# Design review of a minibinder for a glutaredoxin family protein

The target was a glutaredoxin family protein from Pseudomonadota, possibly a single domain of it.

Target sequence: MTDDRLVLSIYSRPECHLCDEMVEALKKWQQRFNFKIEIIDIDKDSRLTARFAARIPLLTMADTEICEYHLDEFALLDFLENKG

Starting minibinder, 94 residues: SSEWDEIRDDLRFYGRRLNREYTRLLSGRDRRIDADEVRRLYEQFQRFARRGLRYVRRRGRERDRERLEFYIEYAERLYERILEEIERLRRRRR

The predicted pose of the binder on its target:
């Protein structure tokens, strides 16, 4: 493994205020934890739209789902502290 | 310390339950609205938070105190947002 940073992915779409809120909340945690944020626009792939349209915003790391609709900061901390 | 770990785990347990209630409300998939259950979860969180405050005043590291303060502030705001969403949903059902 040559890339050390965790990548947290948010399944999202344009014009989604809950999505914007989750991104902003997650960015505040980047001040304390070293991770990348990837924003995935589900409307660019009809398979993603079909799977996730009723569940956005959805925060994941790889295949692990962390939380949906709002940032669960307890779940995030559990996840980040256990991925050491 | 294991004492802080136990307090932290209890706070996370009840905090995660509050977050699950908020997620349920935001999803629109479960129409049950139970403000009393949410209140009871927050009261349990507050009981463990008070235990945490006593621990950090006597034995806690500065790191433990900072984490506890974060948990307390976050849960209070979360509870307020849950109550606001419950009221919003009740207005829509009227």
């Amino acid at each position: 493994m040559t890339d050390d940073r965790l990548v947290l992915s948010i399944y999202s779409r344009p014009e989604c205020h809950l999505c914007d809120e989750m991104v902003e909340a997650l960015k505040k945690w980047q001040q304390r934890f070293n991770f990348k944020i990837e924003i995935i626009d589900i409307d660019k792939d009809s398979r993603l739209t079909a799977r996730f349209a009723a569940r956005i915003p959805l925060l994941t790391m790889a295949d692990t789902e962390i939380c949906e609709y709002h940032l669960d900061e307890f779940a995030l901390l559990d996840f980040l502290e256990n991925k050491g | 310390s294991s004492e802080w770990d136990e307090i932290r785990d209890d706070l996370r347990f009840y905090g995660r339950r509050l977050n699950r209630e908020y997620t349920r409300l935001l999803s629109g998939r479960d129409r049950r609205i139970d403000a009393d259950e949410v209140r009871r979860l927050y009261e349990q969180f507050q009981r463990f938070a008070r235990r945490g405050l006593r621990y950090v005043r006597r034995r806690g590291r500065e790191r433990d105190r900072e984490r506890l303060e974060f948990y307390i502030e976050y849960a209070e705001r979360l509870y307020e947002r849950i109550l606001e969403e419950i009221e919003r949903l009740r207005r829509r059902r009227r």

The site centered on the target's loop from Y69 to D72 and the helix that follows, which presents hydrophobic F74 and L77 among acidic E73, D78 and E81. The binder's first helix ran along both elements, its second met target F74, and its third covered the target helix and reached target W29 and E21. All structures and binding outcomes were computed, and none was measured.

Each mutant was built on the working design, the best one so far, and compared with it. Only mutants with a predicted gain were carried forward.

## 1. L11A

The L11A substitution was predicted to reduce affinity for the target. Binder L11, in the first helix, only grazed target F74, and alanine made no lasting contact. Binder R12 also lost its salt bridge to target E81, and binder N19 its backbone hydrogen bond to target H70, so the leucine may have helped position the helix.

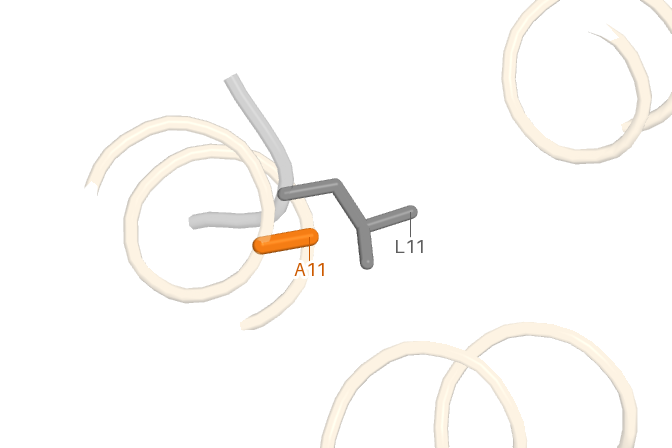
L11A, with the old side chain gray and the new one orange; target residues, blue in close-ups, are too distant to appear here. Here and below, any dashes link polar atoms that lie close in one sampled model; the discussion ignores those that don't recur across predictions.

## 2. R32D

Judged against the working design, R32D conferred essentially no change in predicted binding. Neither arginine nor aspartate at this binder loop position engaged the target steadily, which probably explains why the charge reversal was tolerated.

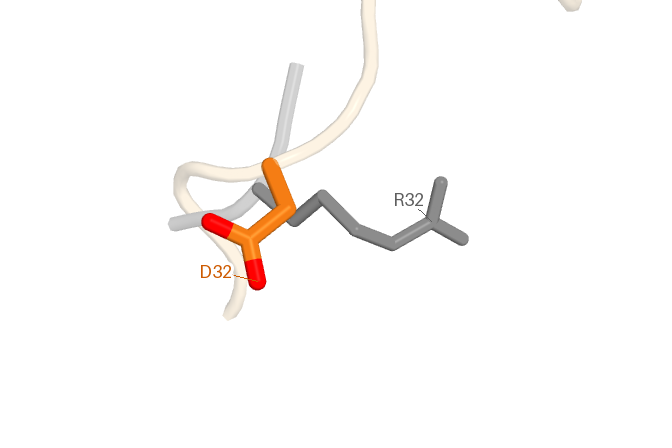
R32D, with no target residue near enough to be drawn.

## 3. L11K

L11K left the design a weaker binder in the prediction. Lysine brushed target F74 much as leucine had, while binder F70 lost its packing against target L77. The direct contact explained little, but with alanine also unfavorable, position 11 seemed to need hydrophobic bulk, perhaps to support the helical bundle.

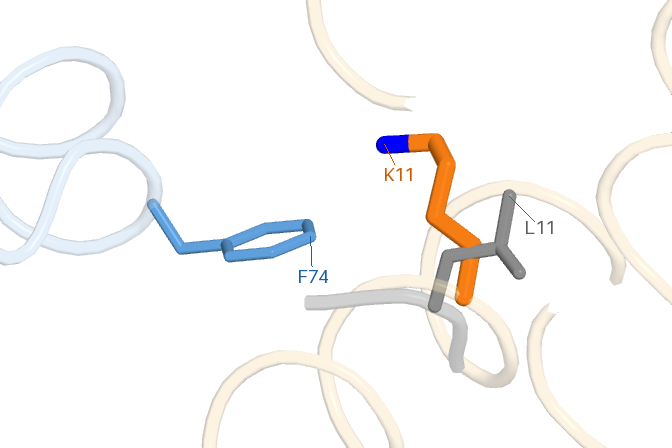
L11K beside target F74.

## 4. S27F+R81Y

Built from the working design, S27F+R81Y was predicted to be by far the weaker binder. Binder S27, in the first helix, had rested against target Y69, and binder R81, in the third, had formed a salt bridge with target E21. The mutant could not be placed reliably on the target, so its contacts were unknown. Crowding by phenylalanine and loss of the charge pair were both plausible causes.

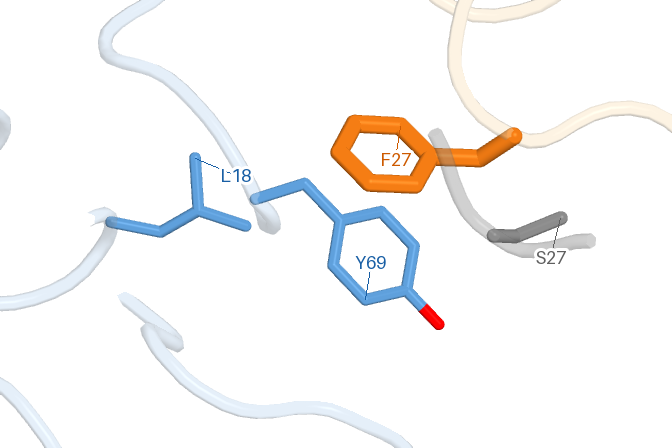
S27F with target L18 and Y69.

## 5. Y22H

The Y22H mutant's affinity was estimated to be lower than that of the working design. In the first helix, histidine kept the tyrosine's packing against target H70 and added a hydrogen bond to it. However, binder R16 lost its salt bridge to target D72, and binder N19 its backbone hydrogen bond to target H70. The new bond apparently did not repay the disturbance to its neighbors.

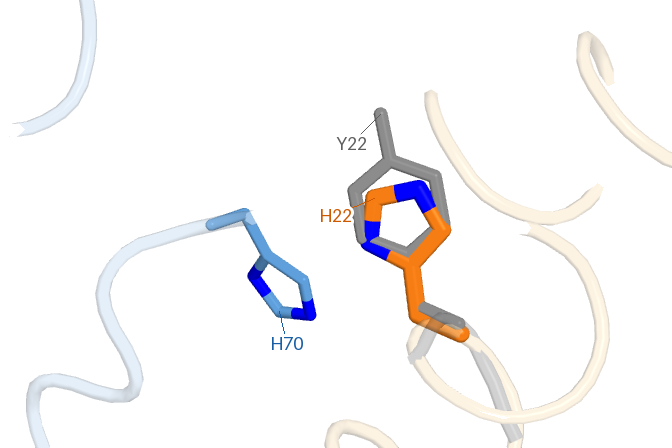
Y22H beside target H70.

## 6. R67S+Y71R

The predicted binding outcome for R67S+Y71R was a loss. In the third helix, binder R67 had lain against target L77 and paired with target E81, while binder Y71 covered target F74 and L77. The new arginine kept the F74 contact and took over the salt bridge, and the serine only skimmed E81. Neither packed against target L77, suggesting that a relocated charge could not replace hydrophobic cover.

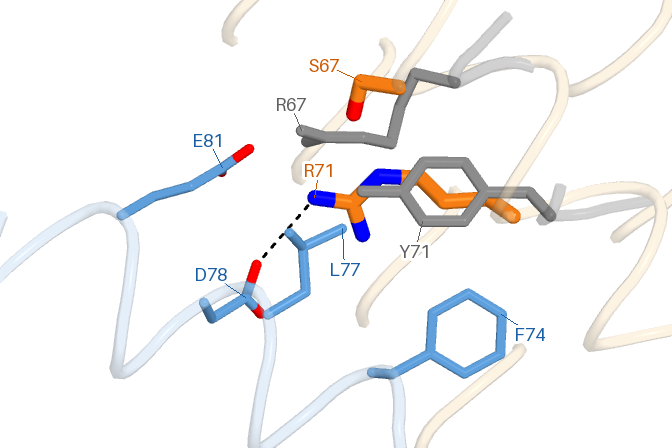
R67S+Y71R with target F74, L77, D78 and E81.

## 7. F70H

The F70H substitution enhanced predicted affinity and entered the working design. Binder F70, in the third helix, had packed against target W29, E73 and L77. Histidine kept the W29 contact and hydrogen-bonded to E73, while binder N19 gained a hydrogen bond to target H70. A polar ring plausibly suited this boundary between aromatic and acidic side chains.

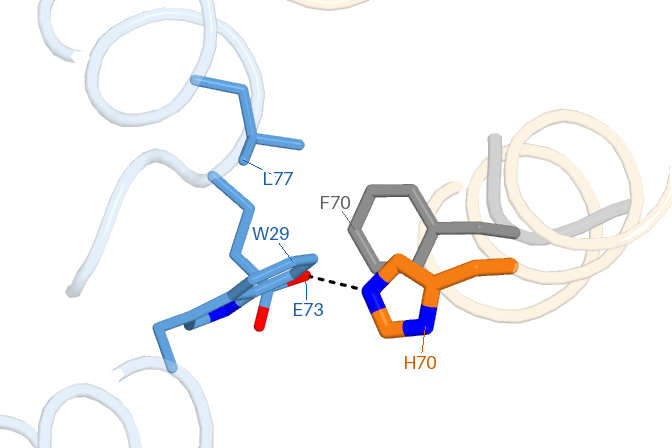
F70H with target W29, E73 and L77.

## 8. R8S+Y74A

Judged against the working design, R8S+Y74A greatly diminished predicted binding. Binder Y74, in the third helix, had packed against target E73 and F74 and hydrogen-bonded to the backbone of target L71 and E73. Alanine retained packing but no hydrogen bonds. Binder R12 lost its salt bridge to target E81 and binder R16 its contact with target F74, though binder R77 gained a bridge to target E73. Position 8, in the first helix, had no steady contact either way, making loss of the ring the likelier, though unproven, cause.

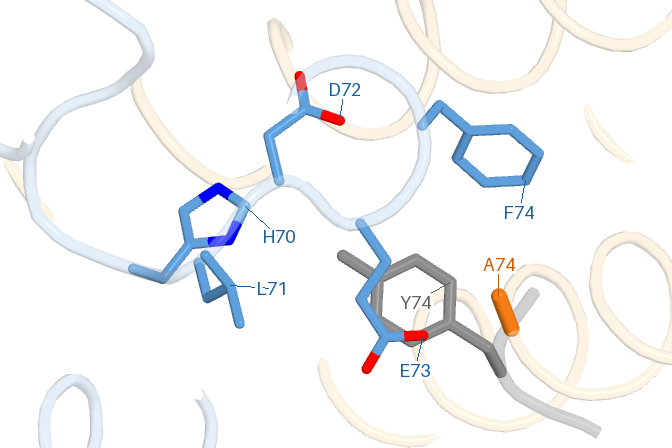
Y74A with target H70, L71, D72, E73 and F74.

## 9. L78I

L78I left the design an about equally good binder by prediction. Both side chains at this third-helix position made only glancing contact with target H70. Binder N19 lost its hydrogen bond to that histidine, without evident cost.

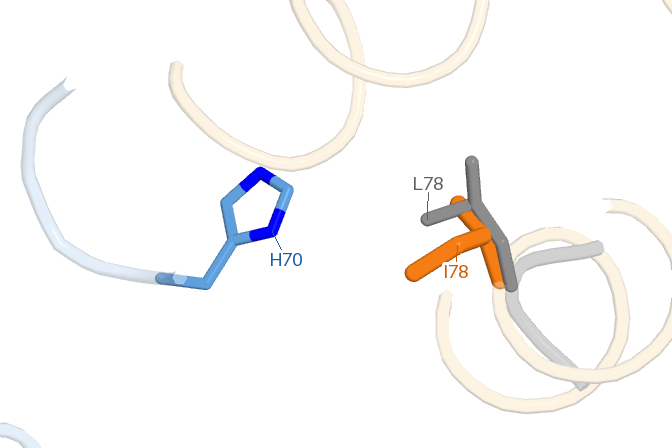
L78I near target H70.

## 10. N19S

Built from the working design, N19S was predicted to be the stronger binder and replaced it. Serine, in the first helix, preserved the asparagine's hydrogen bonds to target H70 and D72 and its packing against D72. It gave up packing against target H70 but added a backbone hydrogen bond to it. The shorter side chain may have let the helix settle against the loop.

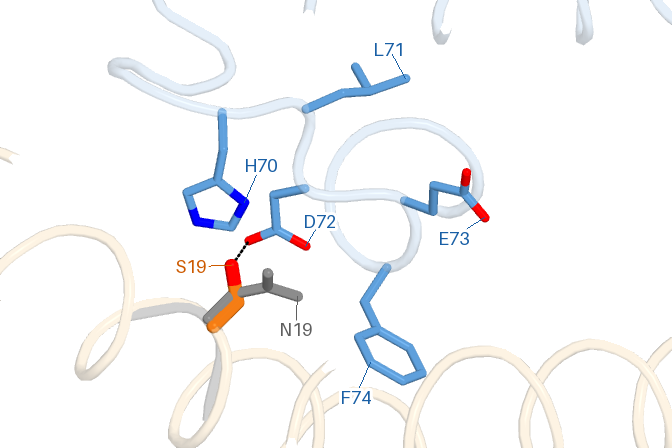
N19S with target H70, L71, D72, E73 and F74.

## 11. H70F+R90E

The affinity of H70F+R90E was estimated to be close to that of the working design. Restoring phenylalanine exchanged the hydrogen bond to target E73 for packing against target E73 and L77; position 90, also in the third helix, stayed out of contact. Binder R77 gained a salt bridge to target E73, while binder R12 and R16 lost theirs to target E81 and D78. Histidine's earlier advantage may have depended on context, or R90E may have offset its removal.

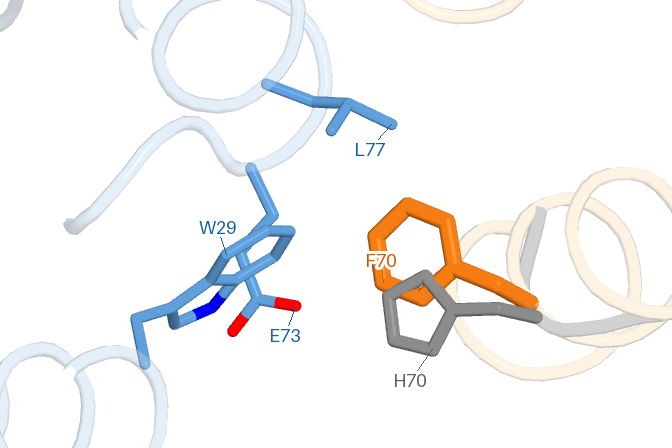
H70F with target W29, E73 and L77.

## 12. L26F

For L26F, the computed binding outcome against the working design was a loss. Binder L26, late in the first helix, had contacted target Y69 and H70, whereas phenylalanine met only H70. Binder S19 and T23 also lost their hydrogen bonds to that histidine, suggesting that the larger ring disturbed the fit along the loop.

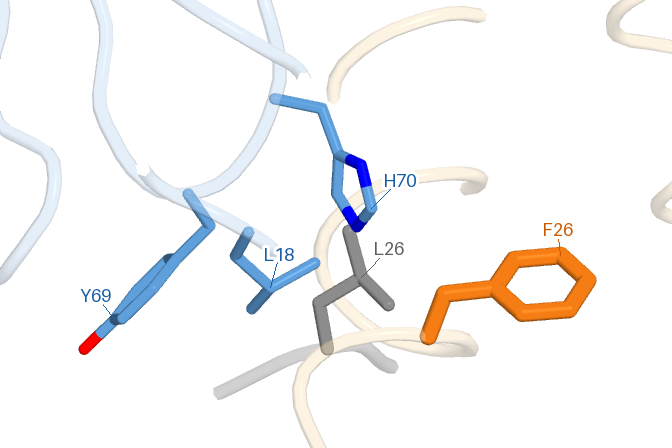
L26F with target L18, Y69 and H70.

## 13. Y74F

The Y74F substitution was roughly neutral for predicted affinity. Removing the hydroxyl eliminated the hydrogen bonds to the target backbone, but the ring still lay against target E73 and F74 and now also met target D72. Set beside R8S+Y74A, this suggested that aromatic bulk mattered more here than hydrogen bonding.

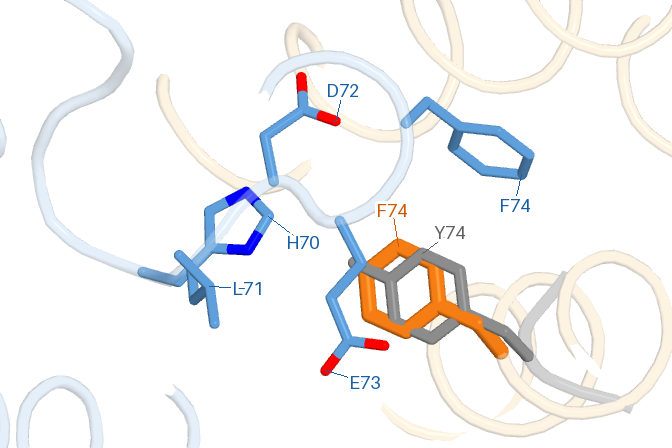
Y74F with target H70, L71, D72, E73 and F74.

## 14. F45M

Compared with the working design, F45M conferred no appreciable change in modelled binding. Methionine in the second helix packed against target F74 as phenylalanine had, so a flexible hydrophobic side chain appeared sufficient.

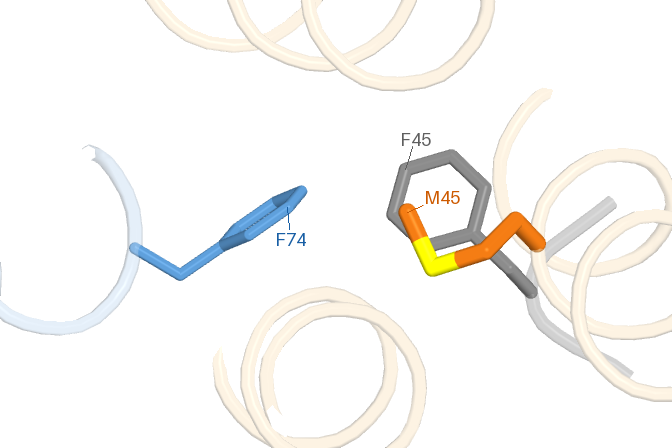
F45M beside target F74.

## 15. R16K+F45L

R16K+F45L left the design about as good a binder in the prediction. Lysine in the first helix reproduced the arginine's packing against target F74 and A75 and its salt bridge to target D78. Leucine at binder position 45 scarcely reached target F74, which suggested that close packing from the second helix was not essential.

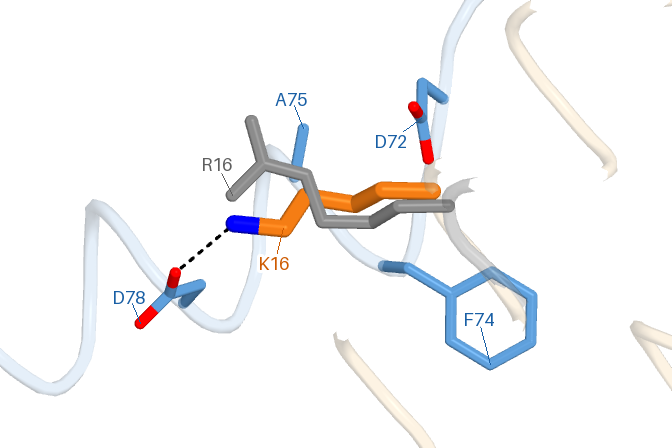
R16K with target D72, F74, A75 and D78.

## 16. L78Y

Built from the working design, L78Y was predicted to bind neither more strongly nor more weakly. Where leucine had only brushed target H70 and F74, tyrosine packed against both and hydrogen-bonded to target E73 and the backbone of target L71 and E73. Meanwhile, binder H70 left target W29 and E73 for target R32, and binder R12 lost its salt bridge to target E81. The gains and losses may have cancelled.

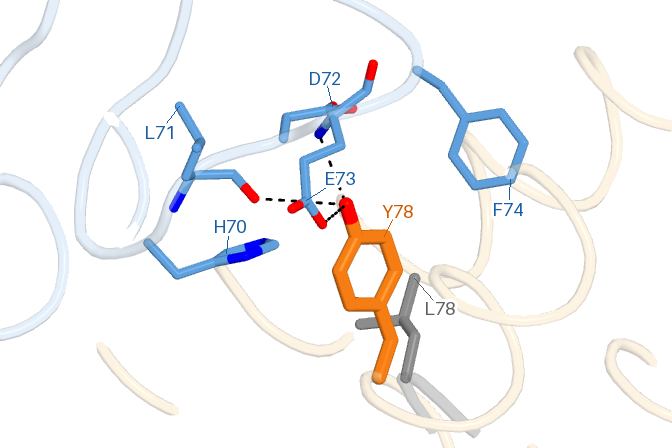
L78Y with target H70, L71, D72, E73 and F74.

## 17. R12H+Y22L

The affinity of R12H+Y22L was estimated to be higher than that of the working design, and both first-helix mutations were kept. Binder R12 had formed salt bridges with target D78 and E81. Histidine instead packed against target F74 and D78, hydrogen-bonding to D78 and the F74 backbone, while binder R8 took over the salt bridges. Leucine at position 22 retained the tyrosine's packing against target H70. The handover offered a plausible explanation, but neither mutation was tested alone.

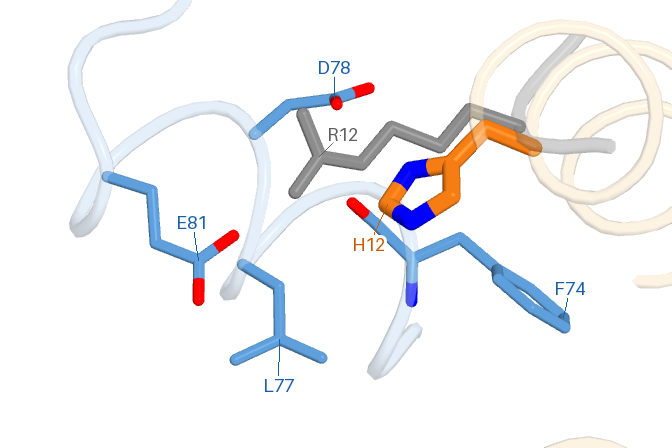
R12H with target F74, L77, D78 and E81.

## 18. S19H+Y74R

Relative to the working design, the predicted binding outcome for S19H+Y74R was a loss. Histidine packed along target H70, L71 and D72, but replaced the serine's hydrogen-bond network with bonding to the target H70 backbone. Arginine kept contact with target E73 but lost the tyrosine's hydrogen bonds and its packing against target F74. Binder R8, H12 and L22 also lost contacts, and binder D9 approached the like-charged target D78. Either mutation could have shifted the interface.

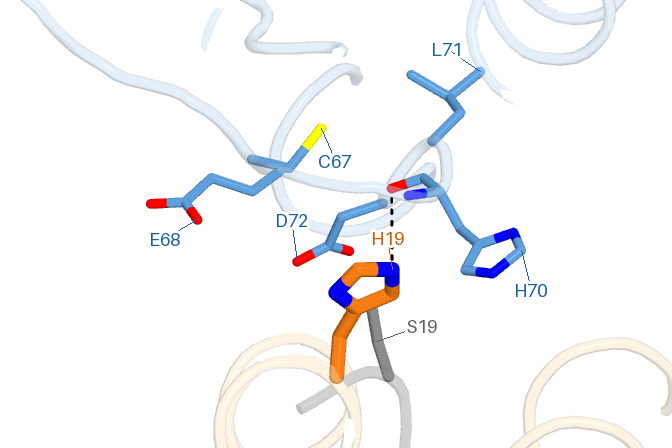
S19H with target C67, E68, H70, L71 and D72.

## The final design and what the target favors

The best design carried R12H+N19S+Y22L+F70H. It was predicted to bind far better than the starting design, and its interface was modelled with confidence.

Final sequence: SSEWDEIRDDLHFYGRRLSRELTRLLSGRDRRIDADEVRRLYEQFQRFARRGLRYVRRRGRERDRERLEHYIEYAERLYERILEEIERLRRRRR

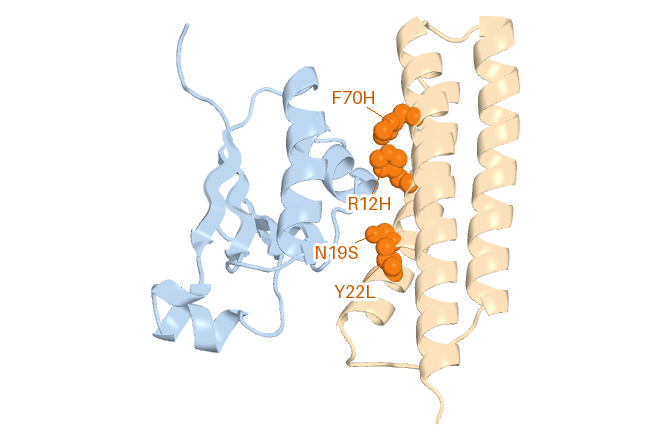
The final complex, with the target pale blue, the binder pale orange and side chains that differ from the start as orange spheres.

Along the target's Y69 to D72 loop, the predictions favored modestly sized binder side chains: a hydrogen-bonding serine at 19, with L22, T23 and L26 fitted around target Y69 and H70. On the target helix, they favored binder H12, introduced together with L22, flanked by positive charges at 8 and 16 facing the acidic patch of target D78 and E81.

Around target F74 and L77, the predictions supported keeping binder R67 and Y71 and an aromatic ring at 74, with or without its hydroxyl. Binder position 70 suited a ring against target W29, with histidine preferred in one comparison. Binder positions 45 and 78 tolerated other largely hydrophobic residues, and extra contacts at 78 brought no predicted gain.

The predictions argued against alanine or lysine at binder position 11, histidine at 22 and phenylalanine at 26. They also disfavored the pairs R67S+Y71R and S19H+Y74R and, most strongly, S27F+R81Y and R8S+Y74A. Overall, they favored a close, hydrogen-bonded fit to the target loop and hydrophobic cover over target F74 and L77, with positive charge at the acidic rim.